Interviewer: The target is a DUF488 domain-containing protein, with this sequence: MDVVVKRIYDEPAQNDGTRVLVDRVWPRGIRKADAHLDDWNKEVSPSTELRKWYGHDPEKFEEFSSRYRKELESGEGKEGLQKLRDSVKGKRLTLLTASKAVDISQATVLKTILSD

The starting minibinder is: MNEDDLSEEEKHDLIDRIAKDNGFEEELKRISDYDDEVYLYLDVAEKLKKKIESGEELASESLSDDELAAGLKILFDELNIDVPDEEIERHVRQ

Computed backbone of the complex, before any changes:
Amino acid sequence: MDVVVKRIYDEPAQNDGTRVLVDRVWPRGIRKADAHLDDWNKEVSPSTELRKWYGHDPEKFEEFSSRYRKELESGEGKEGLQKLRDSVKGKRLTLLTASKAVDISQATVLKTILSD
Amino acid sequence: MNEDDLSEEEKHDLIDRIAKDNGFEEELKRISDYDDEVYLYLDVAEKLKKKIESGEELASESLSDDELAAGLKILFDELNIDVPDEEIERHVRQ
């Protein structure tokens, strides 16, 4: 399975495969009809407390990744991660996020997890 | 008002109006390096939660009671903040 991350504001491509939004809150400026999503998986998003602590600080990314992986081991996060694994129907899963700093977003952590 | 019938744009509008009515417009303007709307709303939501839990009245000059209740439920649900719908309804409608 090939996993890639794109911003939801990037133009959809035919070879995106299964397209899943992994943000908790719907992105401003995008109509659902125009998003071309296969799913909106809010269950995998980091907890509110983890997001507040992280604050998009690049120096915290490695610890954020570790704590986020731990959140995904139980409860709603574990169920969401399983749903994400089960959603893929072809060769590619494209994880979508509104995050400007894609490389330190939760979507990039999910890509790494799904590539393990 | 049925929250499930609102477009995402309408949901954002309700949340923005609640924040403005309650004096939290500056909190909405704090832009991080993220475009993720969660970070935009967190400060507003925590302040609104504290008002509800303390029994403070919420301002609603631009909103009906139905709109205020709907917007609060949407905000707390989207951010996974534990304020029961019944508590919101009781606080808004007294």

Designer: Nothing here is measured in a lab; every structure and every effect is a computed prediction.

Interviewer: The binder's D35 rests against the target's K100. Is binding impaired by D35V?

Designer: Yes, predicted binding is severely impaired, so the starting design remains the template. No reliable pose emerges. Valine may suit this positively charged area less well than an acid.

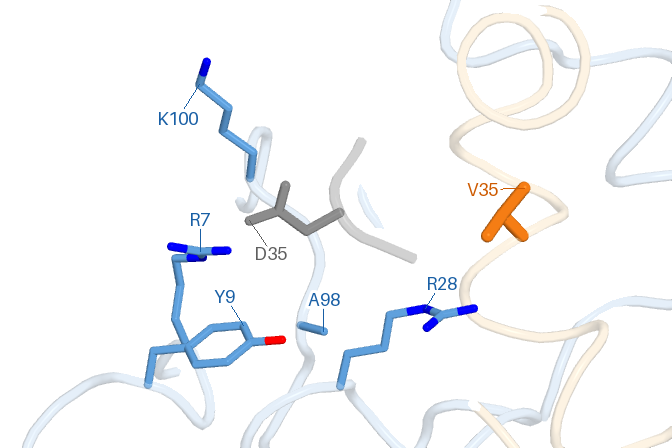
D35V laid onto the earlier pose near the target's R28, A98 and K100, with the old side chain gray, the new orange and target residues blue. Each close-up shows one of several predicted models, with close polar atoms joined by dashes; some don't hold up in repeat predictions, and the text doesn't count them.

Interviewer: Y34 touches the target's H56 and A101, and E46 forms a salt bridge with its K52. Judge the Y34F, E46W variant: does binding drop?

Designer: No, it holds steady in the prediction, and the template stays. F34 has no lasting contact and W46 only grazes K52, suggesting that neither original contact is essential here.

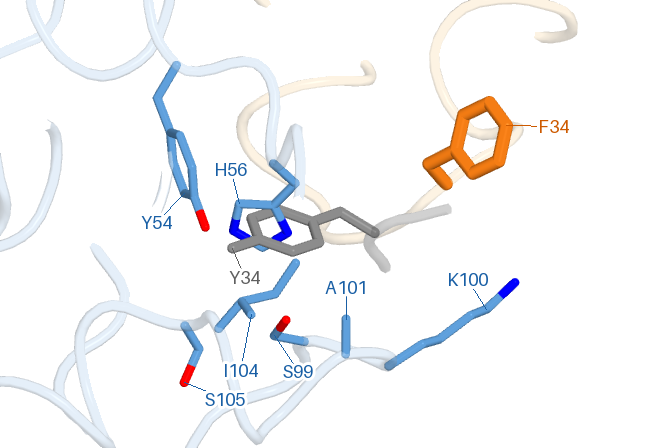
Y34F beside the target's H56, K100 and A101.

Interviewer: Y39 lies against the target's R51 and H56. Does Y39D render the binder less effective?

Designer: No, it is predicted to be more effective, and becomes the template. D39 forms a salt bridge with R51, which probably prefers an opposite charge to an aromatic ring. The binder's D35 also gains a hydrogen bond to H56, and its Y34 a backbone hydrogen bond with K100.

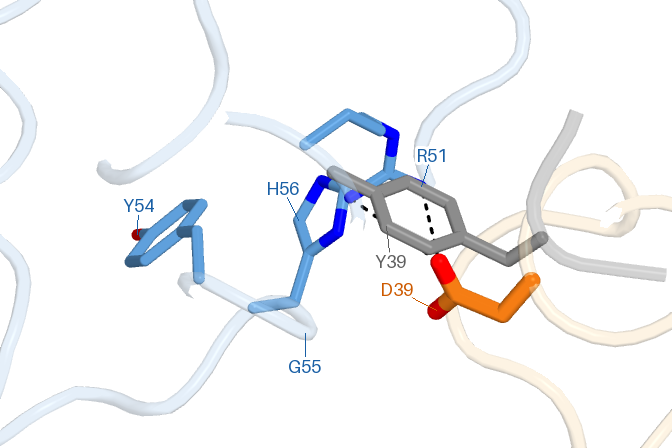
Y39D with the target's R51 and H56.

Interviewer: E78 makes a backbone hydrogen bond with the target's R24. Is binding impaired by E78M?

Designer: Not at all; predicted binding is enhanced, and the edit is carried forward. M78 keeps that bond and settles against the target's V25, plausibly adding hydrophobic contact. The binder's D43 also gains a salt bridge to the target's K52.

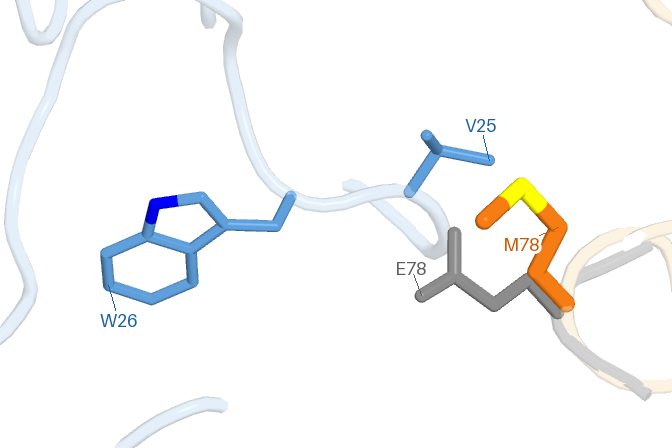
E78M with the target's V25 and W26.

Interviewer: E8 touches the target's W26 and forms a salt bridge with its K32, while Y34 has that backbone bond with K100. Judge E8R with Y34Q: does binding drop?

Designer: Yes, predicted binding drops steeply, and both edits are discarded. The variant finds no dependable pose. Arginine could repel K32, but I cannot separate that from losing the tyrosine.

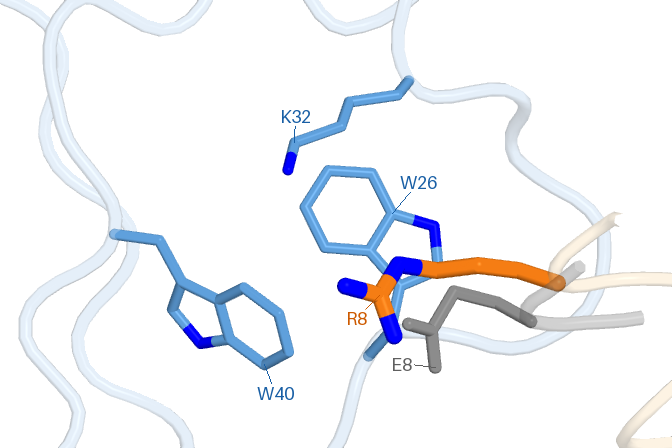
E8R near the target's W26, K32 and W40.

Interviewer: V38 contacts the target's V25. Does V38I render the binder less effective?

Designer: No, about equally effective in the model, so valine stays. I38 touches both V25 and the target's R51. There seems to be room for the extra carbon, but little reward.

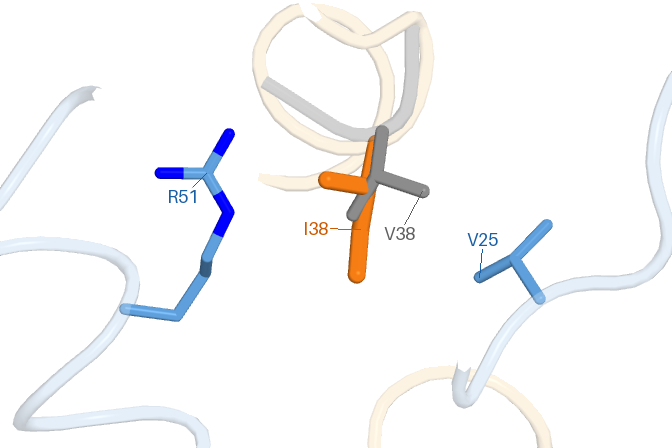
V38I with the target's V25 and R51.

Interviewer: Take E8 alone, with its contacts to the target's W26 and K32. Is binding impaired by E8K?

Designer: Yes, predicted binding is impaired, and the template keeps E8. Lysine still touches W26 but loses the salt bridge. Replacing an attraction with a like charge is the likely cost.

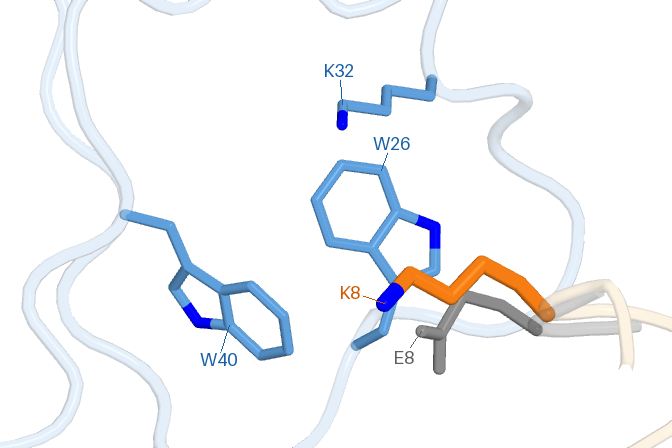
E8K near the target's W26, K32 and W40.

Interviewer: N80, in a binder loop, leans on the target's R24. Judge N80D: does binding drop?

Designer: No, computed binding holds steady, and the edit is left out. D80 ends up near the target's E76, another acid, and the binder's M78 loses its bond to R24. Those apparent drawbacks make little difference.

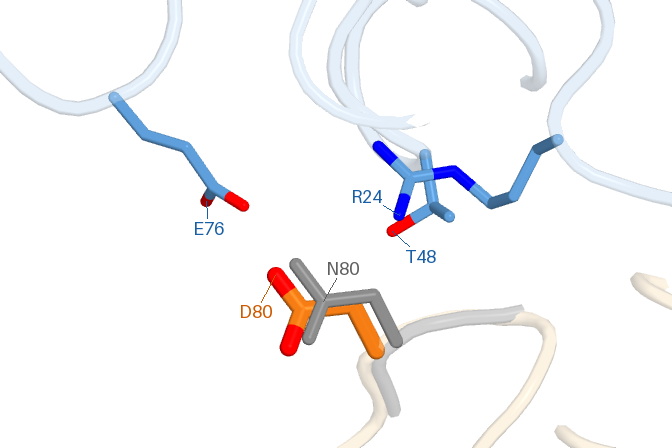
D80, from the N80D edit, among the target's R24, T48 and E76.

Interviewer: E8 pairs with the target's K32 and touches W26, while D33 just brushes its K100. Do E8L and D33Q together render the binder less effective?

Designer: Yes, far less effective by prediction, so neither is kept. L8 touches W26 but cannot pair with K32, and Q33 still only brushes K100. The binder's H12 also loses contact with the target's R28. I suspect the missing salt bridge, though both edits remove an acid and either could contribute.

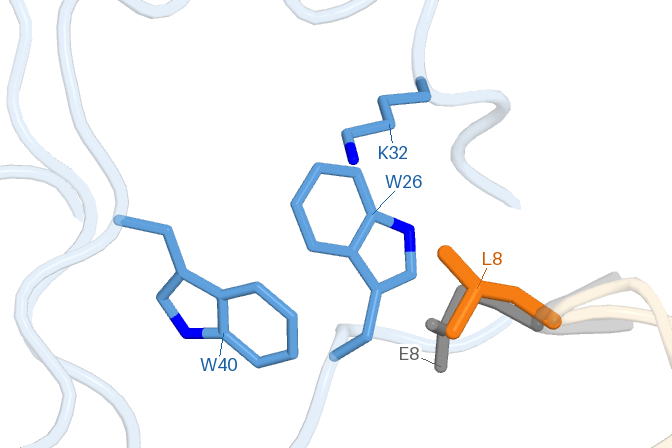
E8L near the target's W26, K32 and W40.

Interviewer: D36 touches the target's H56 and forms a salt bridge with its R51, and D43 forms one with its K52. Is binding impaired by D36T with D43E?

Designer: Not at all; the model has it enhanced, and both edits join the template. Neither new residue keeps a stable target contact. The binder's Y34, however, trades its bond with K100 for one to the target's V25 backbone and now touches its D23. That rearrangement may explain the gain, but neither edit can take sole credit.

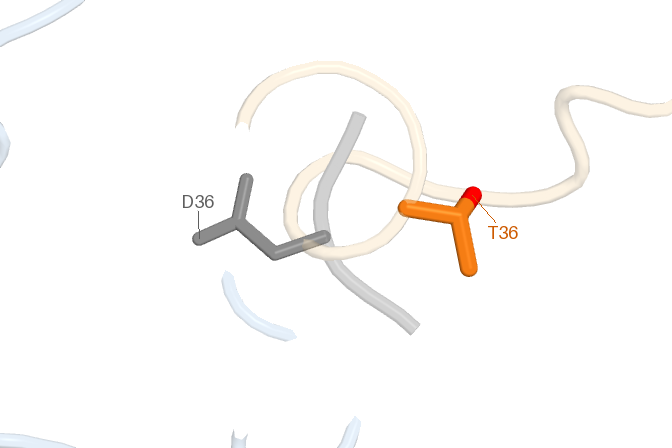
D36T, with the old binder laid onto the new pose and no target residue close enough to draw.

Interviewer: E57 sits in a binder loop without a lasting target contact. Judge E57P: does binding drop?

Designer: No, it is expected to hold steady, and the template is unchanged. Proline makes no stable contact either, and the loop apparently tolerates its rigidity.

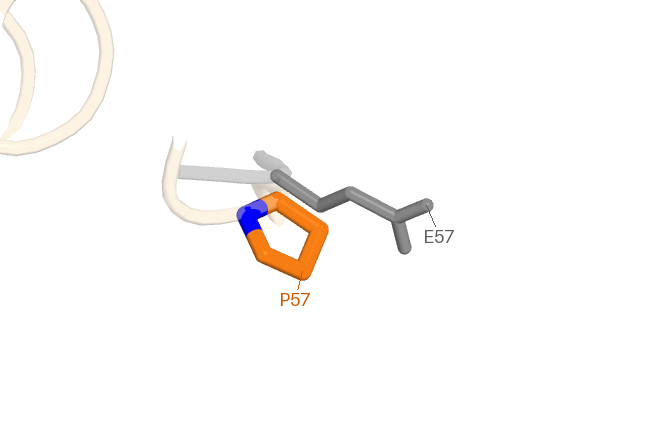
E57P, with no target residue close enough to draw.

Interviewer: E8 still lies against the target's W26 and pairs with K32. Does E8D render the binder less effective?

Designer: No, equally effective as modelled, so E8 stays. The shorter aspartate keeps both the W26 contact and the salt bridge, suggesting that charge matters more than length here.

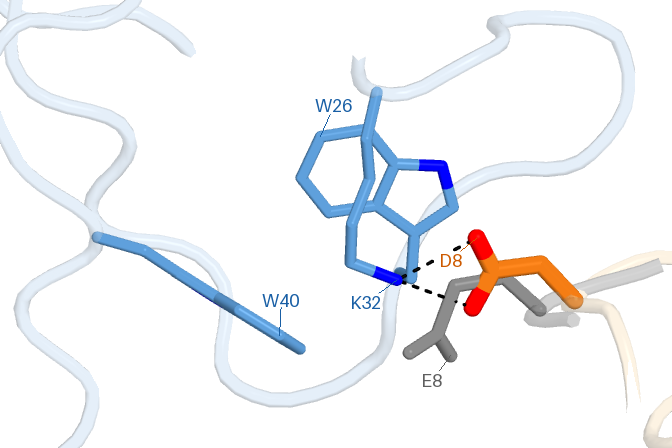
E8D with the target's W26, K32 and W40.

Interviewer: Neither I18 nor D65 consistently touches the target. Is binding impaired by I18L with D65L?

Designer: No, predicted binding is preserved, and the pair is set aside. Neither leucine engages the target, which probably explains why so little changes.

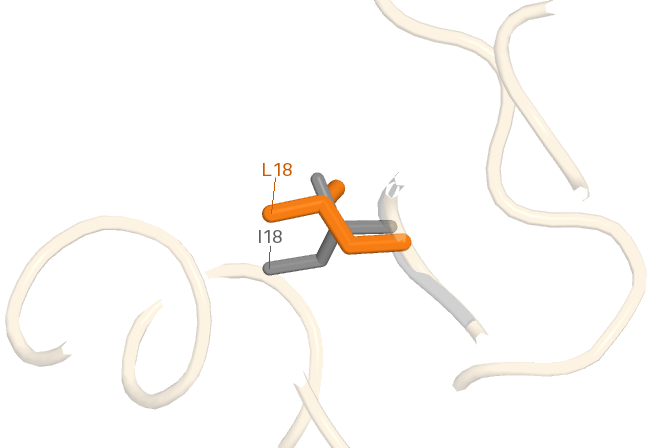
I18L, with no target residue close enough to draw.

Interviewer: On the current template, where E8 has those same W26 and K32 contacts, judge E8K: does binding drop?

Designer: Yes, it drops in the prediction, so E8 remains. K8 touches the target's W26 and W40, but these aromatic contacts apparently cannot replace the salt bridge to K32.

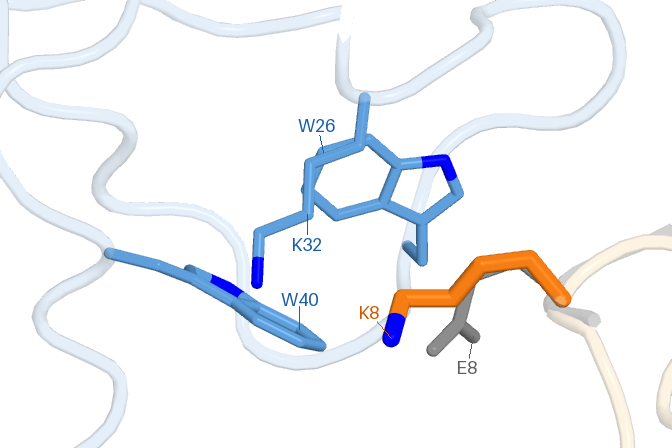
E8K beside the target's W26, K32 and W40.

Interviewer: D35 now has a salt bridge and a backbone hydrogen bond with the target's R51, plus hydrogen bonds to its H56 and S99. L42 touches R51. Do D35M and L42V render the binder less effective?

Designer: Yes, much less effective in the model, and both are dropped. M35 has no lasting contact, while V42 touches the target's T48 and K52. Losing the aspartate's polar network is the likelier cause, although L42V may contribute.

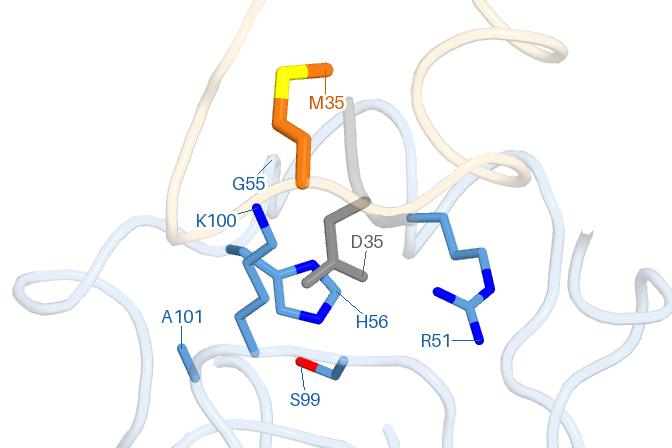
D35M near the target's R51, H56 and S99.

Interviewer: Y41 hydrogen-bonds to the target's R28. Is binding impaired by Y41M?

Designer: No, computed binding is preserved, and the template keeps tyrosine. M41 rests on the target's V25 instead, so hydrophobic contact may offset the lost bond.

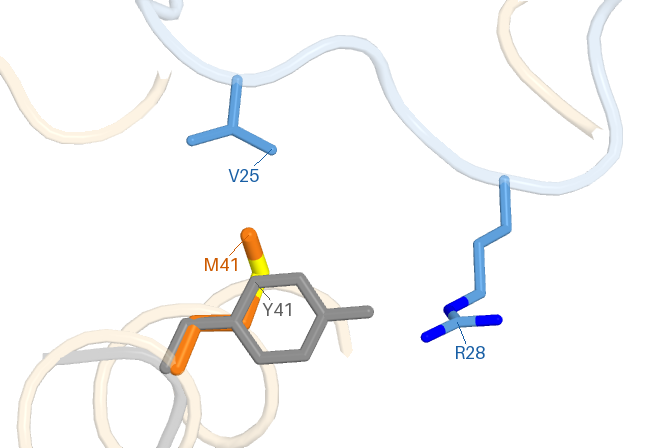
Y41M with the target's V25 and R28.

Interviewer: D35 links the target's R51, H56 and S99. Judge D35S: does binding drop?

Designer: Yes, predicted binding drops sharply, so D35 stays. Serine holds no steady contact, the pose shifts, and the binder's Y34 loses its bond to the target's V25. Since valine also fares badly, as does the variant containing methionine, the position probably needs a carboxylate; polarity alone seems insufficient.

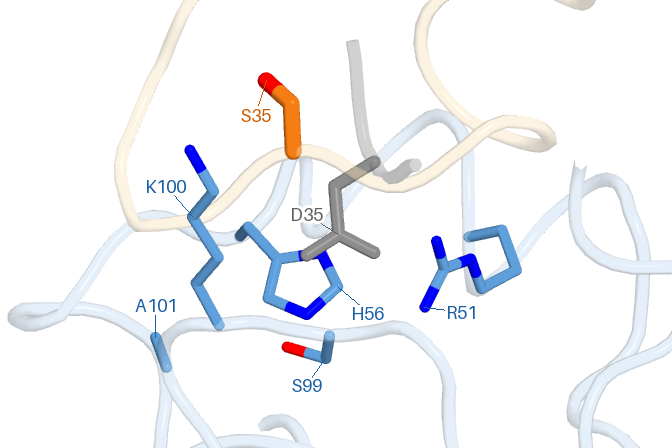
D35S near the target's R51, H56 and S99.

Interviewer: Which design is best overall?

Designer: The template carrying Y39D, E78M, D36T and D43E. It is predicted to bind far better than the start, with a confidently modelled interface: MNEDDLSEEEKHDLIDRIAKDNGFEEELKRISDYDTEVDLYLEVAEKLKKKIESGEELASESLSDDELAAGLKILFDMLNIDVPDEEIERHVRQ

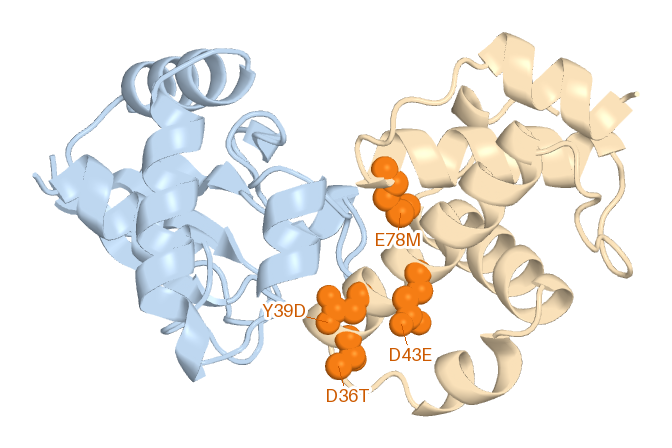
The final complex, with the target pale blue, the binder pale orange and side chains that differ from the start as orange spheres.

Interviewer: What does this target want from a binder?

Designer: The predictions favor well-placed acids: aspartate at binder position 35 for the target's R51, H56 and S99, aspartate at 39 for R51, and either acid at 8 for K32. The binder's D16 and E37 also pair with the target's R28, though no variant tests them.

Around the target's V25, they favor hydrophobic side chains: methionine at 78 and valine or isoleucine at 38, with tyrosine or methionine at 41. The binder's Y34 also bonds to the V25 backbone in the final pose.

They disfavor a positive charge at 8 and removing the acid at 35. Extra acids are no general recipe, however: aspartate at 80 brings no predicted gain, and the salt bridges from 36, 43 and 46 appear dispensable.